Designing a minibinder for an archaeal rRNA methyltransferase

The target is 23S rRNA (pseudouridine1915-N3)-methyltransferase from Candidatus Thermoplasmatota.

Target sequence: MVVVLSGRPRRHYLELILDLSSRTRGLVRVTWGGARKADFYLDPEGMEVESTFFDEVLRRALMGREDIVFAVGPPEGFGERPKNAISLGKLTMQHDLAALVLVEQLYRAYCRMKGIPYEK

Starting binder sequence: MSEEERREEKFEETVEAAAEIEVEAERNGFELGDIILHTAFRRLSVVLDVDDDEYVERFKEELRKRRRQ

Computed backbone of the complex, before any changes:
Amino acid sequence: MVVVLSGRPRRHYLELILDLSSRTRGLVRVTWGGARKADFYLDPEGMEVESTFFDEVLRRALMGREDIVFAVGPPEGFGERPKNAISLGKLTMQHDLAALVLVEQLYRAYCRMKGIPYEK
Amino acid sequence: MSEEERREEKFEETVEAAAEIEVEAERNGFELGDIILHTAFRRLSVVLDVDDDEYVERFKEELRKRRRQ
Repeated sequence: MVVVLSGRPRRHYLELILDLSSRTRGLVRVTWGGARKADFYLDPEGMEVESTFFDEVLRRALMGREDIVFAVGPPEGFGERPKNAISLGKLTMQHDLAALVLVEQLYRAYCRMKGIPYEK
Repeated sequence: MSEEERREEKFEETVEAAAEIEVEAERNGFELGDIILHTAFRRLSVVLDVDDDEYVERFKEELRKRRRQ
């Protein structure tokens, strides 16, 4: 599966994002440059999701033939309201932080699936 | 700059960045797990041979400073 960022995150955010994604051994990949189309879009006004959503996404990524794509929008947003928007919370976050939180949630789901301990 | 000065500067930079990210997350209603702390530490341990206790103490101090701001 792929998390596509609109632009390159600030250096320390990017370092943490890439470290977390590397721990998934290629299951969760991160790139930037914007997505033309995604399966899910991060938007503060999207449908608020819980940890079980990420469990299902990772299960699909392991079993599916297609890459699941998450798009993290630019600071100005996506322009049009995408139908498949999801929210990590009601507050508007900077895109770097939103990306980090998303990748952490995917890593937590990876740990649950693999039986790897993750504290907090 | 000497090797030791370069190592100390990198250690300080990493501790400060980790604390800043944690505080930014808290201000947005998220509690990032210990993974942020351990990720920053692992990068340091490869380069600087830094003790876990030393990193944790410096990170906690930096968090306290930033939380007061």

Every structure and binding effect described here comes from computation, with nothing measured.

1. Q: What does E31M do to the binder, whose loop residue Glu31 only grazes the target's Arg108? A: The change is predicted to be tolerated. Met31 grazes Arg108 in the same way, so a negative charge here seems to contribute little. The starting design remains the parent, the best design so far, on which each variant is built.

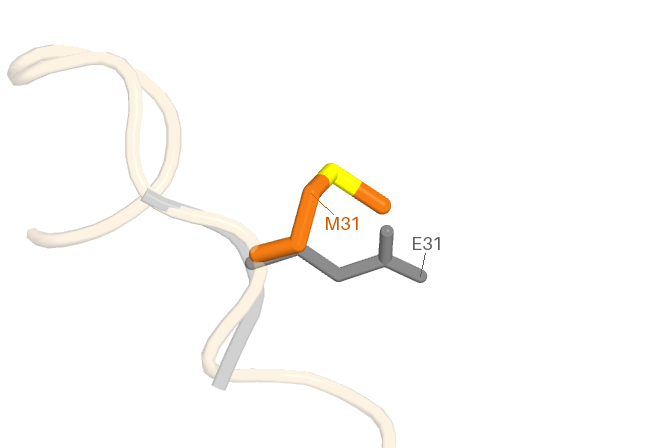
E31M, with no target residue near enough to draw; close-ups show old side chains in gray, new ones in orange and target residues in blue. Throughout, dashed lines are the polar contacts of just the one model drawn; the discussion ignores those that don't recur across predictions.

2. Q: In the binder, Glu24 hydrogen-bonds to target Tyr13 and rests on Leu97, Asn28 lies against target Met93 and Leu97, and Thr39 touches target Leu16 and hydrogen-bonds to Asp19 and Arg23. What follows from E24A, N28H and T39I? A: Predicted binding is weaker, and the variant has no reliable placement on the target. Alanine and isoleucine cannot make the old side-chain hydrogen bonds, a plausible cause, though no single change can be blamed.

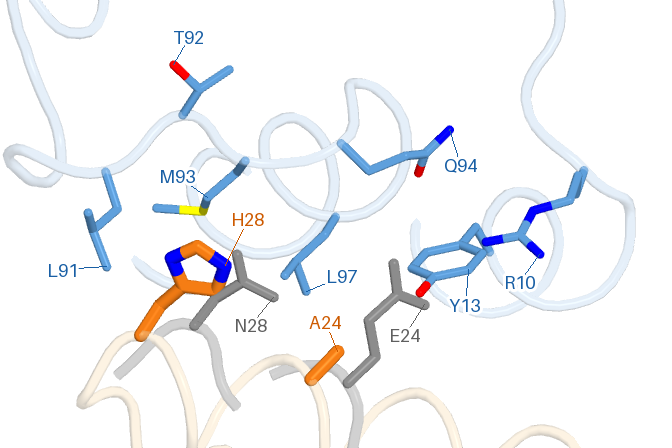
N28H and E24A, with target Tyr13, Met93 and Leu97.

3. Q: How does T39I, at that same contact with target Leu16, Asp19 and Arg23, fare alongside L48I, in a binder loop with no lasting target contact? A: The pair is predicted to be damaging and leaves the binding position uncertain. Isoleucine keeps threonine's branching but lacks its hydroxyl, which may leave Asp19 short of a partner. An effect of L48I on the binder's fold cannot be excluded.

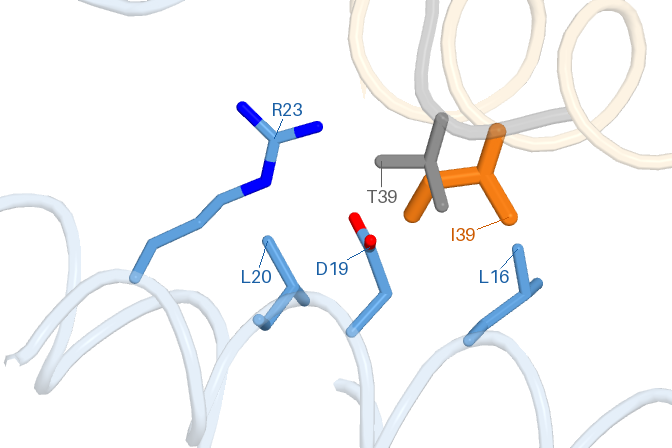
T39I, with target Leu16, Asp19, Leu20 and Arg23.

4. Q: The binder's loop residue Leu32 sits against target Leu100 and Glu104. What is the effect of L32A? A: This change alone makes predicted binding weaker, with no dependable model of the complex. Alanine is probably too short to cover Leu100 and the hydrocarbon part of Glu104.

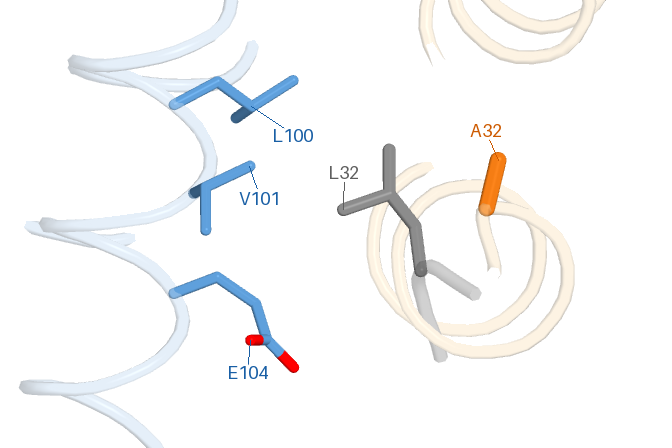
L32A, with target Leu100, Val101 and Glu104.

5. Q: What happens with I21M, F30D and I35W? Binder Ile21 contacts target His12, Tyr13 and Leu16; Phe30 contacts target Leu88, Met93 and Val101; and Ile35 contacts target Leu20, Glu104, Tyr107 and Tyr118. A: Predicted binding is far weaker, and no clear binding mode emerges. Aspartate would put a charge in a hydrophobic patch, while methionine and tryptophan reshape two other packing sites. Any of them could contribute.

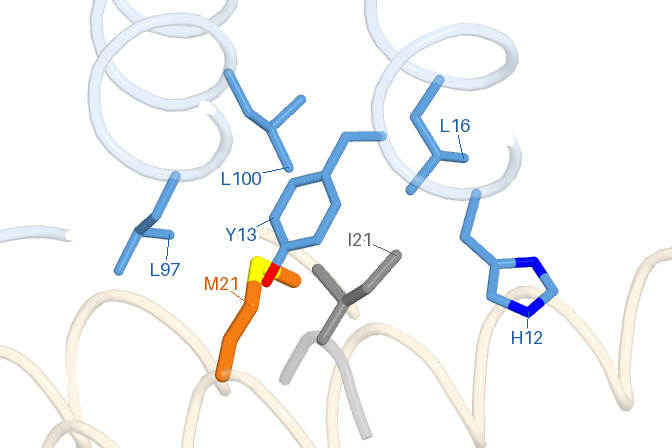
I21M, with target His12, Tyr13 and Leu16.

6. Q: What does E24Y do on its own, replacing the binder glutamate that hydrogen-bonds to target Tyr13 and leans on Leu97? A: It is predicted to be very damaging, and the binder's position becomes unreliable. The rigid ring may crowd the site and fail to reproduce glutamate's hydrogen bond. Losing that bond would also fit the variant containing E24A.

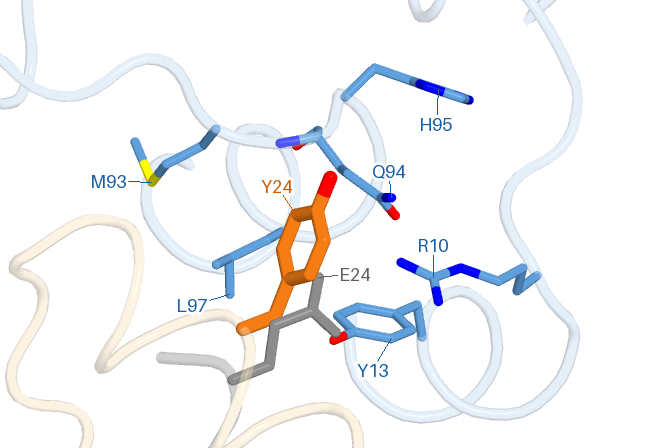
E24Y laid over the parent's pose, with target Tyr13, Gln94 and Leu97.

7. Q: Binder Phe30 lies on target Leu88, Met93 and Val101, and Thr39 meets target Leu16, Asp19 and Arg23. How do F30M and T39R perform together? A: Weaker binding is predicted, without a trustworthy bound structure. Methionine is hydrophobic but lacks the ring's broad face. Arginine could pair with Asp19, but it is much longer than threonine and might be repelled by Arg23. The two effects cannot be separated.

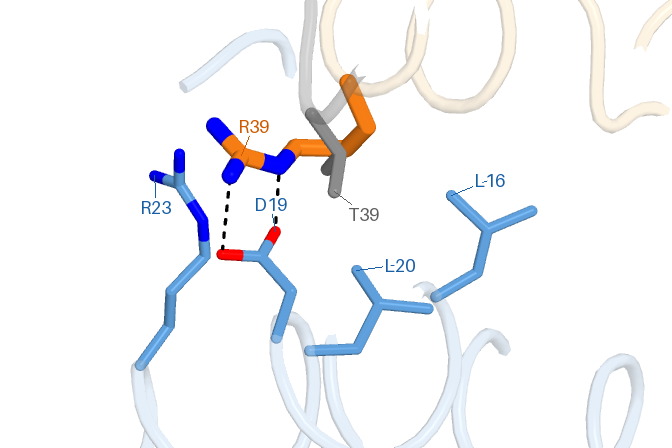
T39R, with target Leu16, Asp19 and Arg23.

8. Q: What comes of E13D and E24M, where binder Glu13 forms a salt bridge with target Arg11 and Glu24 engages target Tyr13 and Leu97? A: The variant is predicted to be highly damaging, and where it would sit is unclear. Aspartate keeps the charge with less reach, while methionine keeps roughly the length without the carboxylate. Every replacement of Glu24 has accompanied a loss, suggesting that its polar end matters.

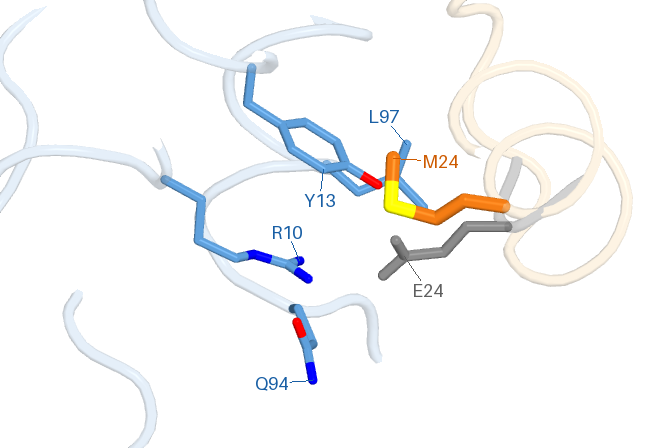
E24M laid over the parent's pose, with target Tyr13, Gln94 and Leu97.

9. Q: Gly33, at the start of the binder's second helix, makes only glancing contact with target Glu104, Arg108 and Tyr118. What does G33W bring? A: Predicted binding is weaker, and the complex cannot be modelled with confidence. There may be no room for so large a ring, or the backbone may need glycine's flexibility as it leaves the loop.

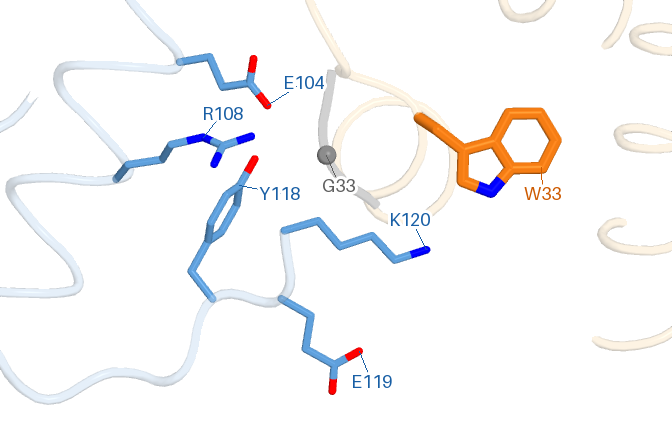
G33W laid over the parent's pose, with target Glu104, Arg108 and Tyr118.

10. Q: Lys10, in the binder's first helix, has no persistent target contact. What is the effect of K10E? A: Predicted binding is stronger, and this variant becomes the parent. Glu10 forms a salt bridge with target Arg11, and elsewhere binder His38 gains a hydrogen bond to target Arg23. The likely benefit is an attractive charge, in place of a repulsive one, within reach of Arg11.

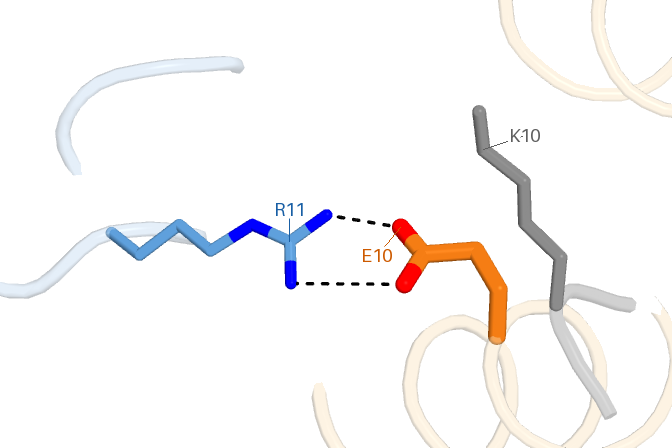
K10E, with target Arg11.

11. Q: In this parent, Ile35 touches target Leu20 and Tyr118, while Thr39 touches target Leu16 and hydrogen-bonds to Asp19. What do I35L and T39I do? A: Together they are predicted to be damaging, with no well-defined docking position. Leucine's different branching may fit less well. The lost hydroxyl is again a suspect, since every variant containing T39I does worse, although it never appears alone.

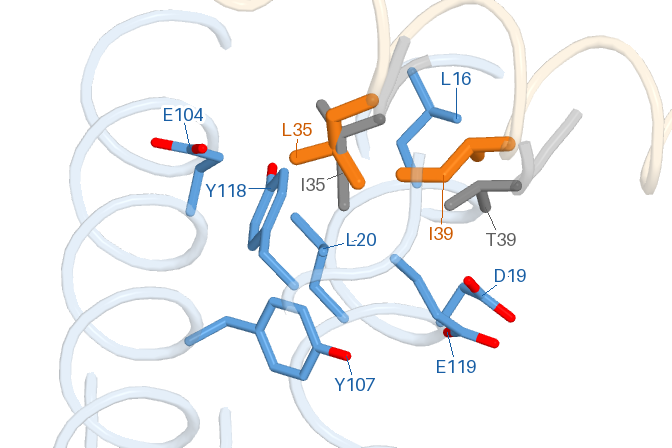
I35L and T39I, with target Leu16, Asp19, Leu20 and Tyr118.

12. Q: The parent's Asn28 now only skims target Leu91, Thr92 and Leu97, Glu31 skims target Arg108, and Arg43 has no stable contact. What results from N28R, E31D and R43K? A: The combination is predicted to be advantageous, and all three changes carry forward. Arg28 lies along target Leu91, Met93 and Leu97 and hydrogen-bonds to the backbone of Thr92. Asp31 makes a backbone hydrogen bond with target Arg108, and Lys43 forms a salt bridge with target Glu15, though near the like-charged Arg11. Arginine's long stem and polar tip seem suited to that hydrophobic loop, but the credit belongs to the set.

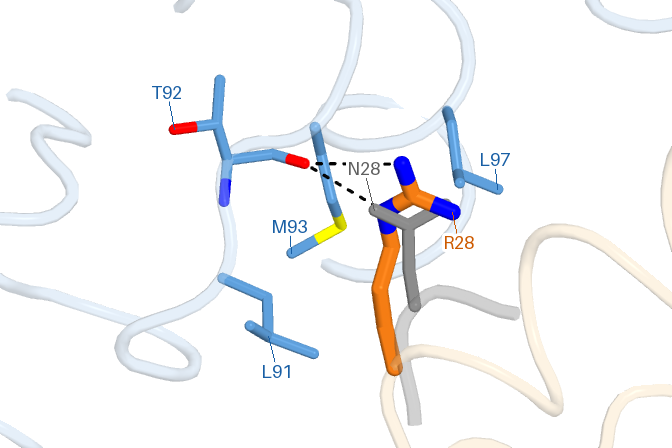
N28R, with target Leu91, Thr92, Met93 and Leu97.

13. Q: Binder Glu10 is paired with target Arg11. What happens when E10K restores the original lysine? A: Predicted binding is weaker. Lys10 again finds no steady partner, which supports the salt bridge as the reason for the earlier gain. Glu10 stays.

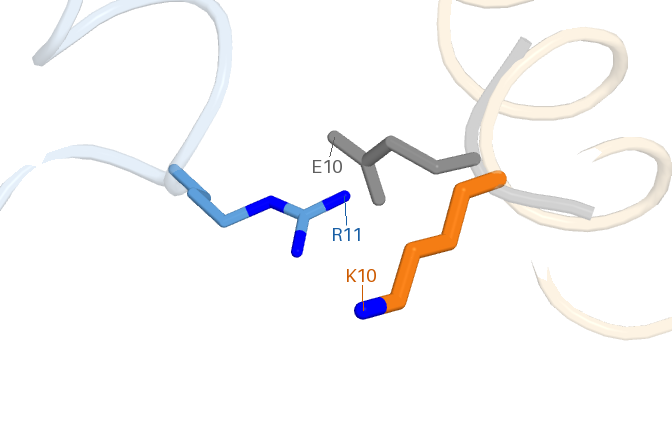
E10K, with target Arg11.

14. Q: Binder Ile21 nestles against target His12, Tyr13 and Leu16, and Lys43 pairs with target Glu15 close to Arg11. How do I21A and K43R fare? A: Far weaker binding is predicted, with no convincing arrangement of the complex. K43R preserves the charge, whereas alanine probably leaves a gap against three target side chains, making I21A the likelier cause.

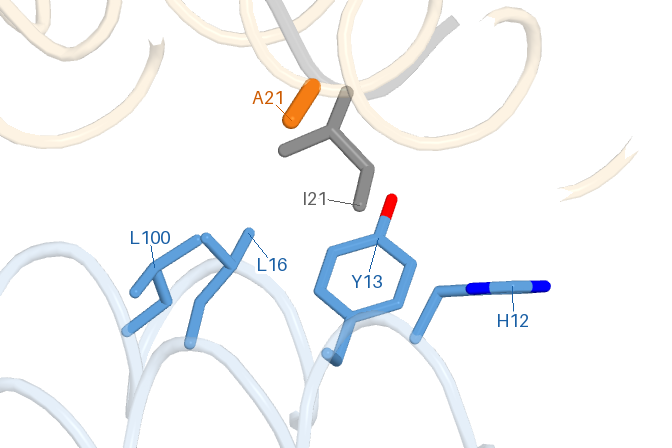
I21A laid over the parent's pose, with target His12, Tyr13 and Leu16.

15. Q: And K43R alone, where the binder's lysine sits between target Glu15 and Arg11? A: It is predicted to be tolerated, and the parent keeps Lys43. Arg43 retains the salt bridge and the nearby like charge, and also rests against Glu15. Either basic residue seems to serve, pointing to I21A as the source of the previous loss.

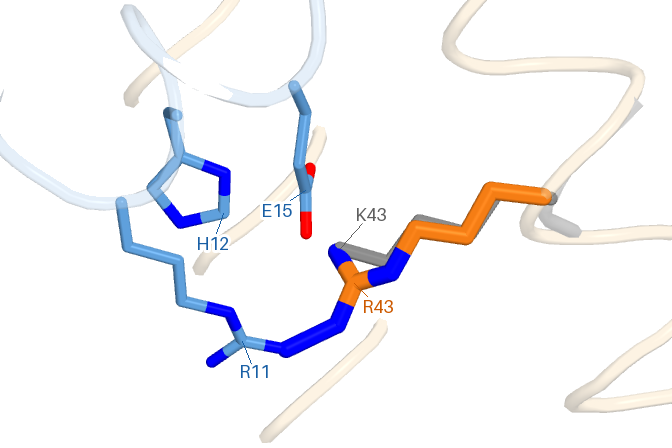
K43R, with target Arg11, His12 and Glu15.

16. Q: Neither Asp34 nor Ala40, in the parent's second helix, holds a steady target contact. What do D34M and A40L do? A: Predicted binding is stronger, and both are kept. Met34 makes no lasting contact, Leu40 brushes target His12, Glu15 and Leu16, and binder Thr14 now packs against His12. Leucine may fill out the hydrophobic face, and methionine favors a helix more than aspartate does, but neither change is tested alone.

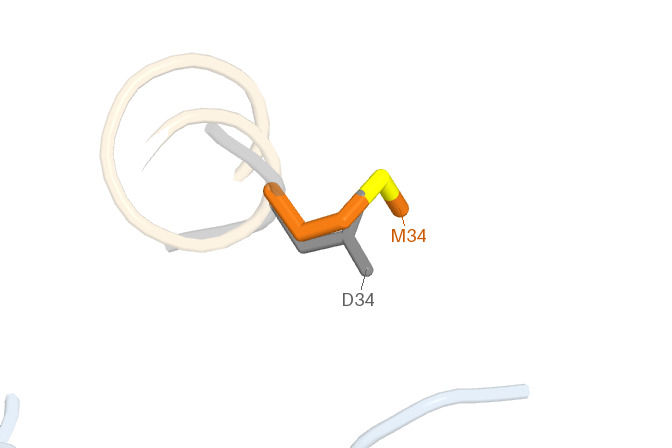
D34M, with no target residue near enough to draw.

17. Q: What about D52K and Y55F, in the binder's third helix, where neither old residue regularly touches the target? A: They are predicted to be advantageous and enter the parent. Neither new residue makes a steady target contact, and binder Lys43 loses both its salt bridge to target Glu15 and its closeness to Arg11. The contacts do not explain the gain, which may arise within the binder's own fold.

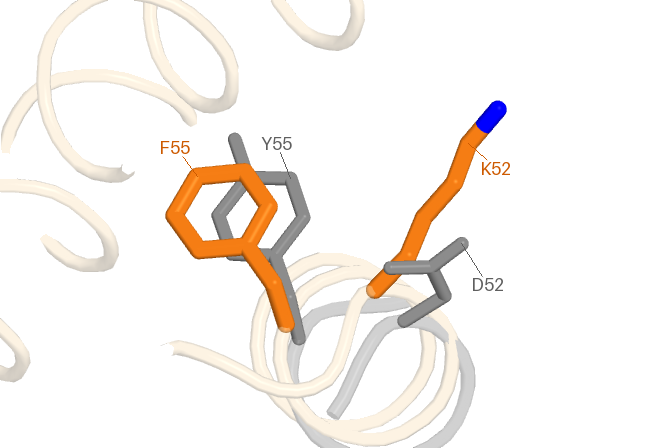
D52K and Y55F, with no target residue near enough to draw.

18. Q: Binder Ile21 covers target His12, Tyr13 and Leu16, Phe30 covers target Leu88, Met93 and Val101, and Ile35 touches target Leu20. What is the result of I21L, F30Y and I35T? A: Predicted binding is much weaker, and the binder cannot be placed with any certainty. Leucine alters the shape, while tyrosine and threonine bring hydroxyls to hydrophobic surfaces. These sites may demand a close nonpolar fit, though each change's share is unknown.

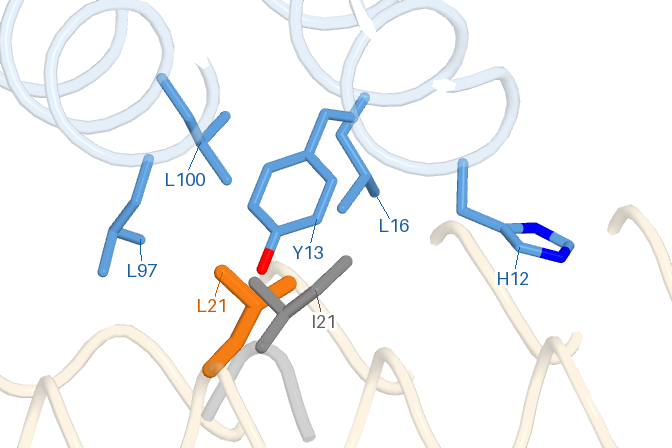
I21L, with target His12, Tyr13 and Leu16.

19. Q: Binder Arg28 rests on target Leu91 and Met93 and hydrogen-bonds to the Thr92 backbone, while Val47 has no regular target contact. How do R28H and V47K compare with the parent? A: The pair is predicted to be tolerated and is not carried forward. His28 keeps the packing without the hydrogen bond, and Lys47 comes near the like-charged target Arg11. Covering Leu91 and Met93 may therefore matter more than bonding to Thr92.

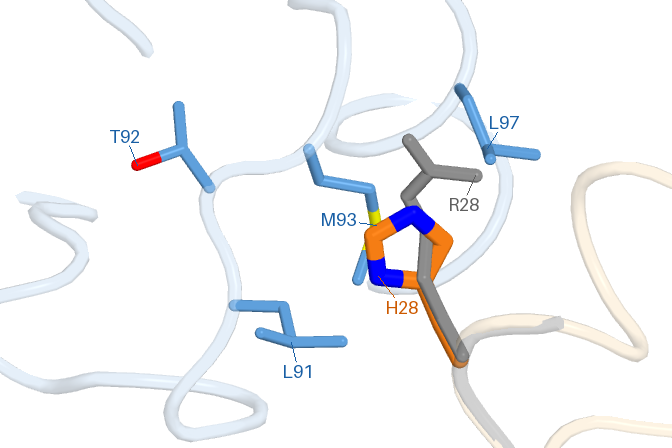
R28H, with target Leu91, Thr92 and Met93.

The best design overall is variant 17, carrying K10E, N28R, E31D, D34M, A40L, R43K, D52K and Y55F. Its predicted binding is far stronger than the starting design's, and its interface is modelled with confidence.

Final binder sequence: MSEEERREEEFEETVEAAAEIEVEAERRGFDLGMIILHTLFRKLSVVLDVDKDEFVERFKEELRKRRRQ

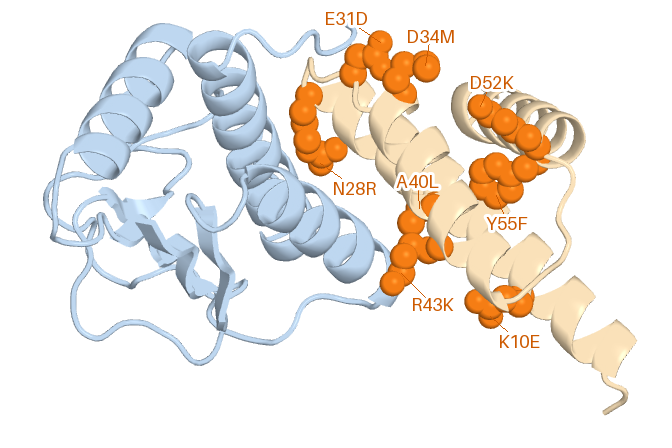
The final complex, with the target in pale blue, the binder in pale orange and side chains that differ from the start as orange spheres.

For this target, the predictions favor a closely fitted hydrophobic face: binder Ile21 on target His12, Tyr13 and Leu16, Phe30 on target Leu88, Met93 and Val101, and Leu32 on target Leu100 and Glu104. Binder Ile35 covers target Leu20, while Ile36 and Leu40 add packing on target Leu16. Position 28 appears to need a side chain that can lie over target Leu91 and Met93, such as arginine or histidine.

Around that face, they favor acidic binder residues at 10 and 13 for target Arg11, with the clearest evidence for Glu10, and a small hydrogen-bonding side chain, Thr39, for target Asp19. Binder Glu24 is worth keeping, although its early bond to target Tyr13 is absent from the final model. Positions 31 and 43 appear more forgiving.

The predictions argue against lysine at binder position 10, large rings at 24 or 33, and alanine at 21 or 32. Reshaping Ile21, Phe30, Ile35 or Thr39, or altering their polarity, is also disfavored, though that evidence comes from combined changes.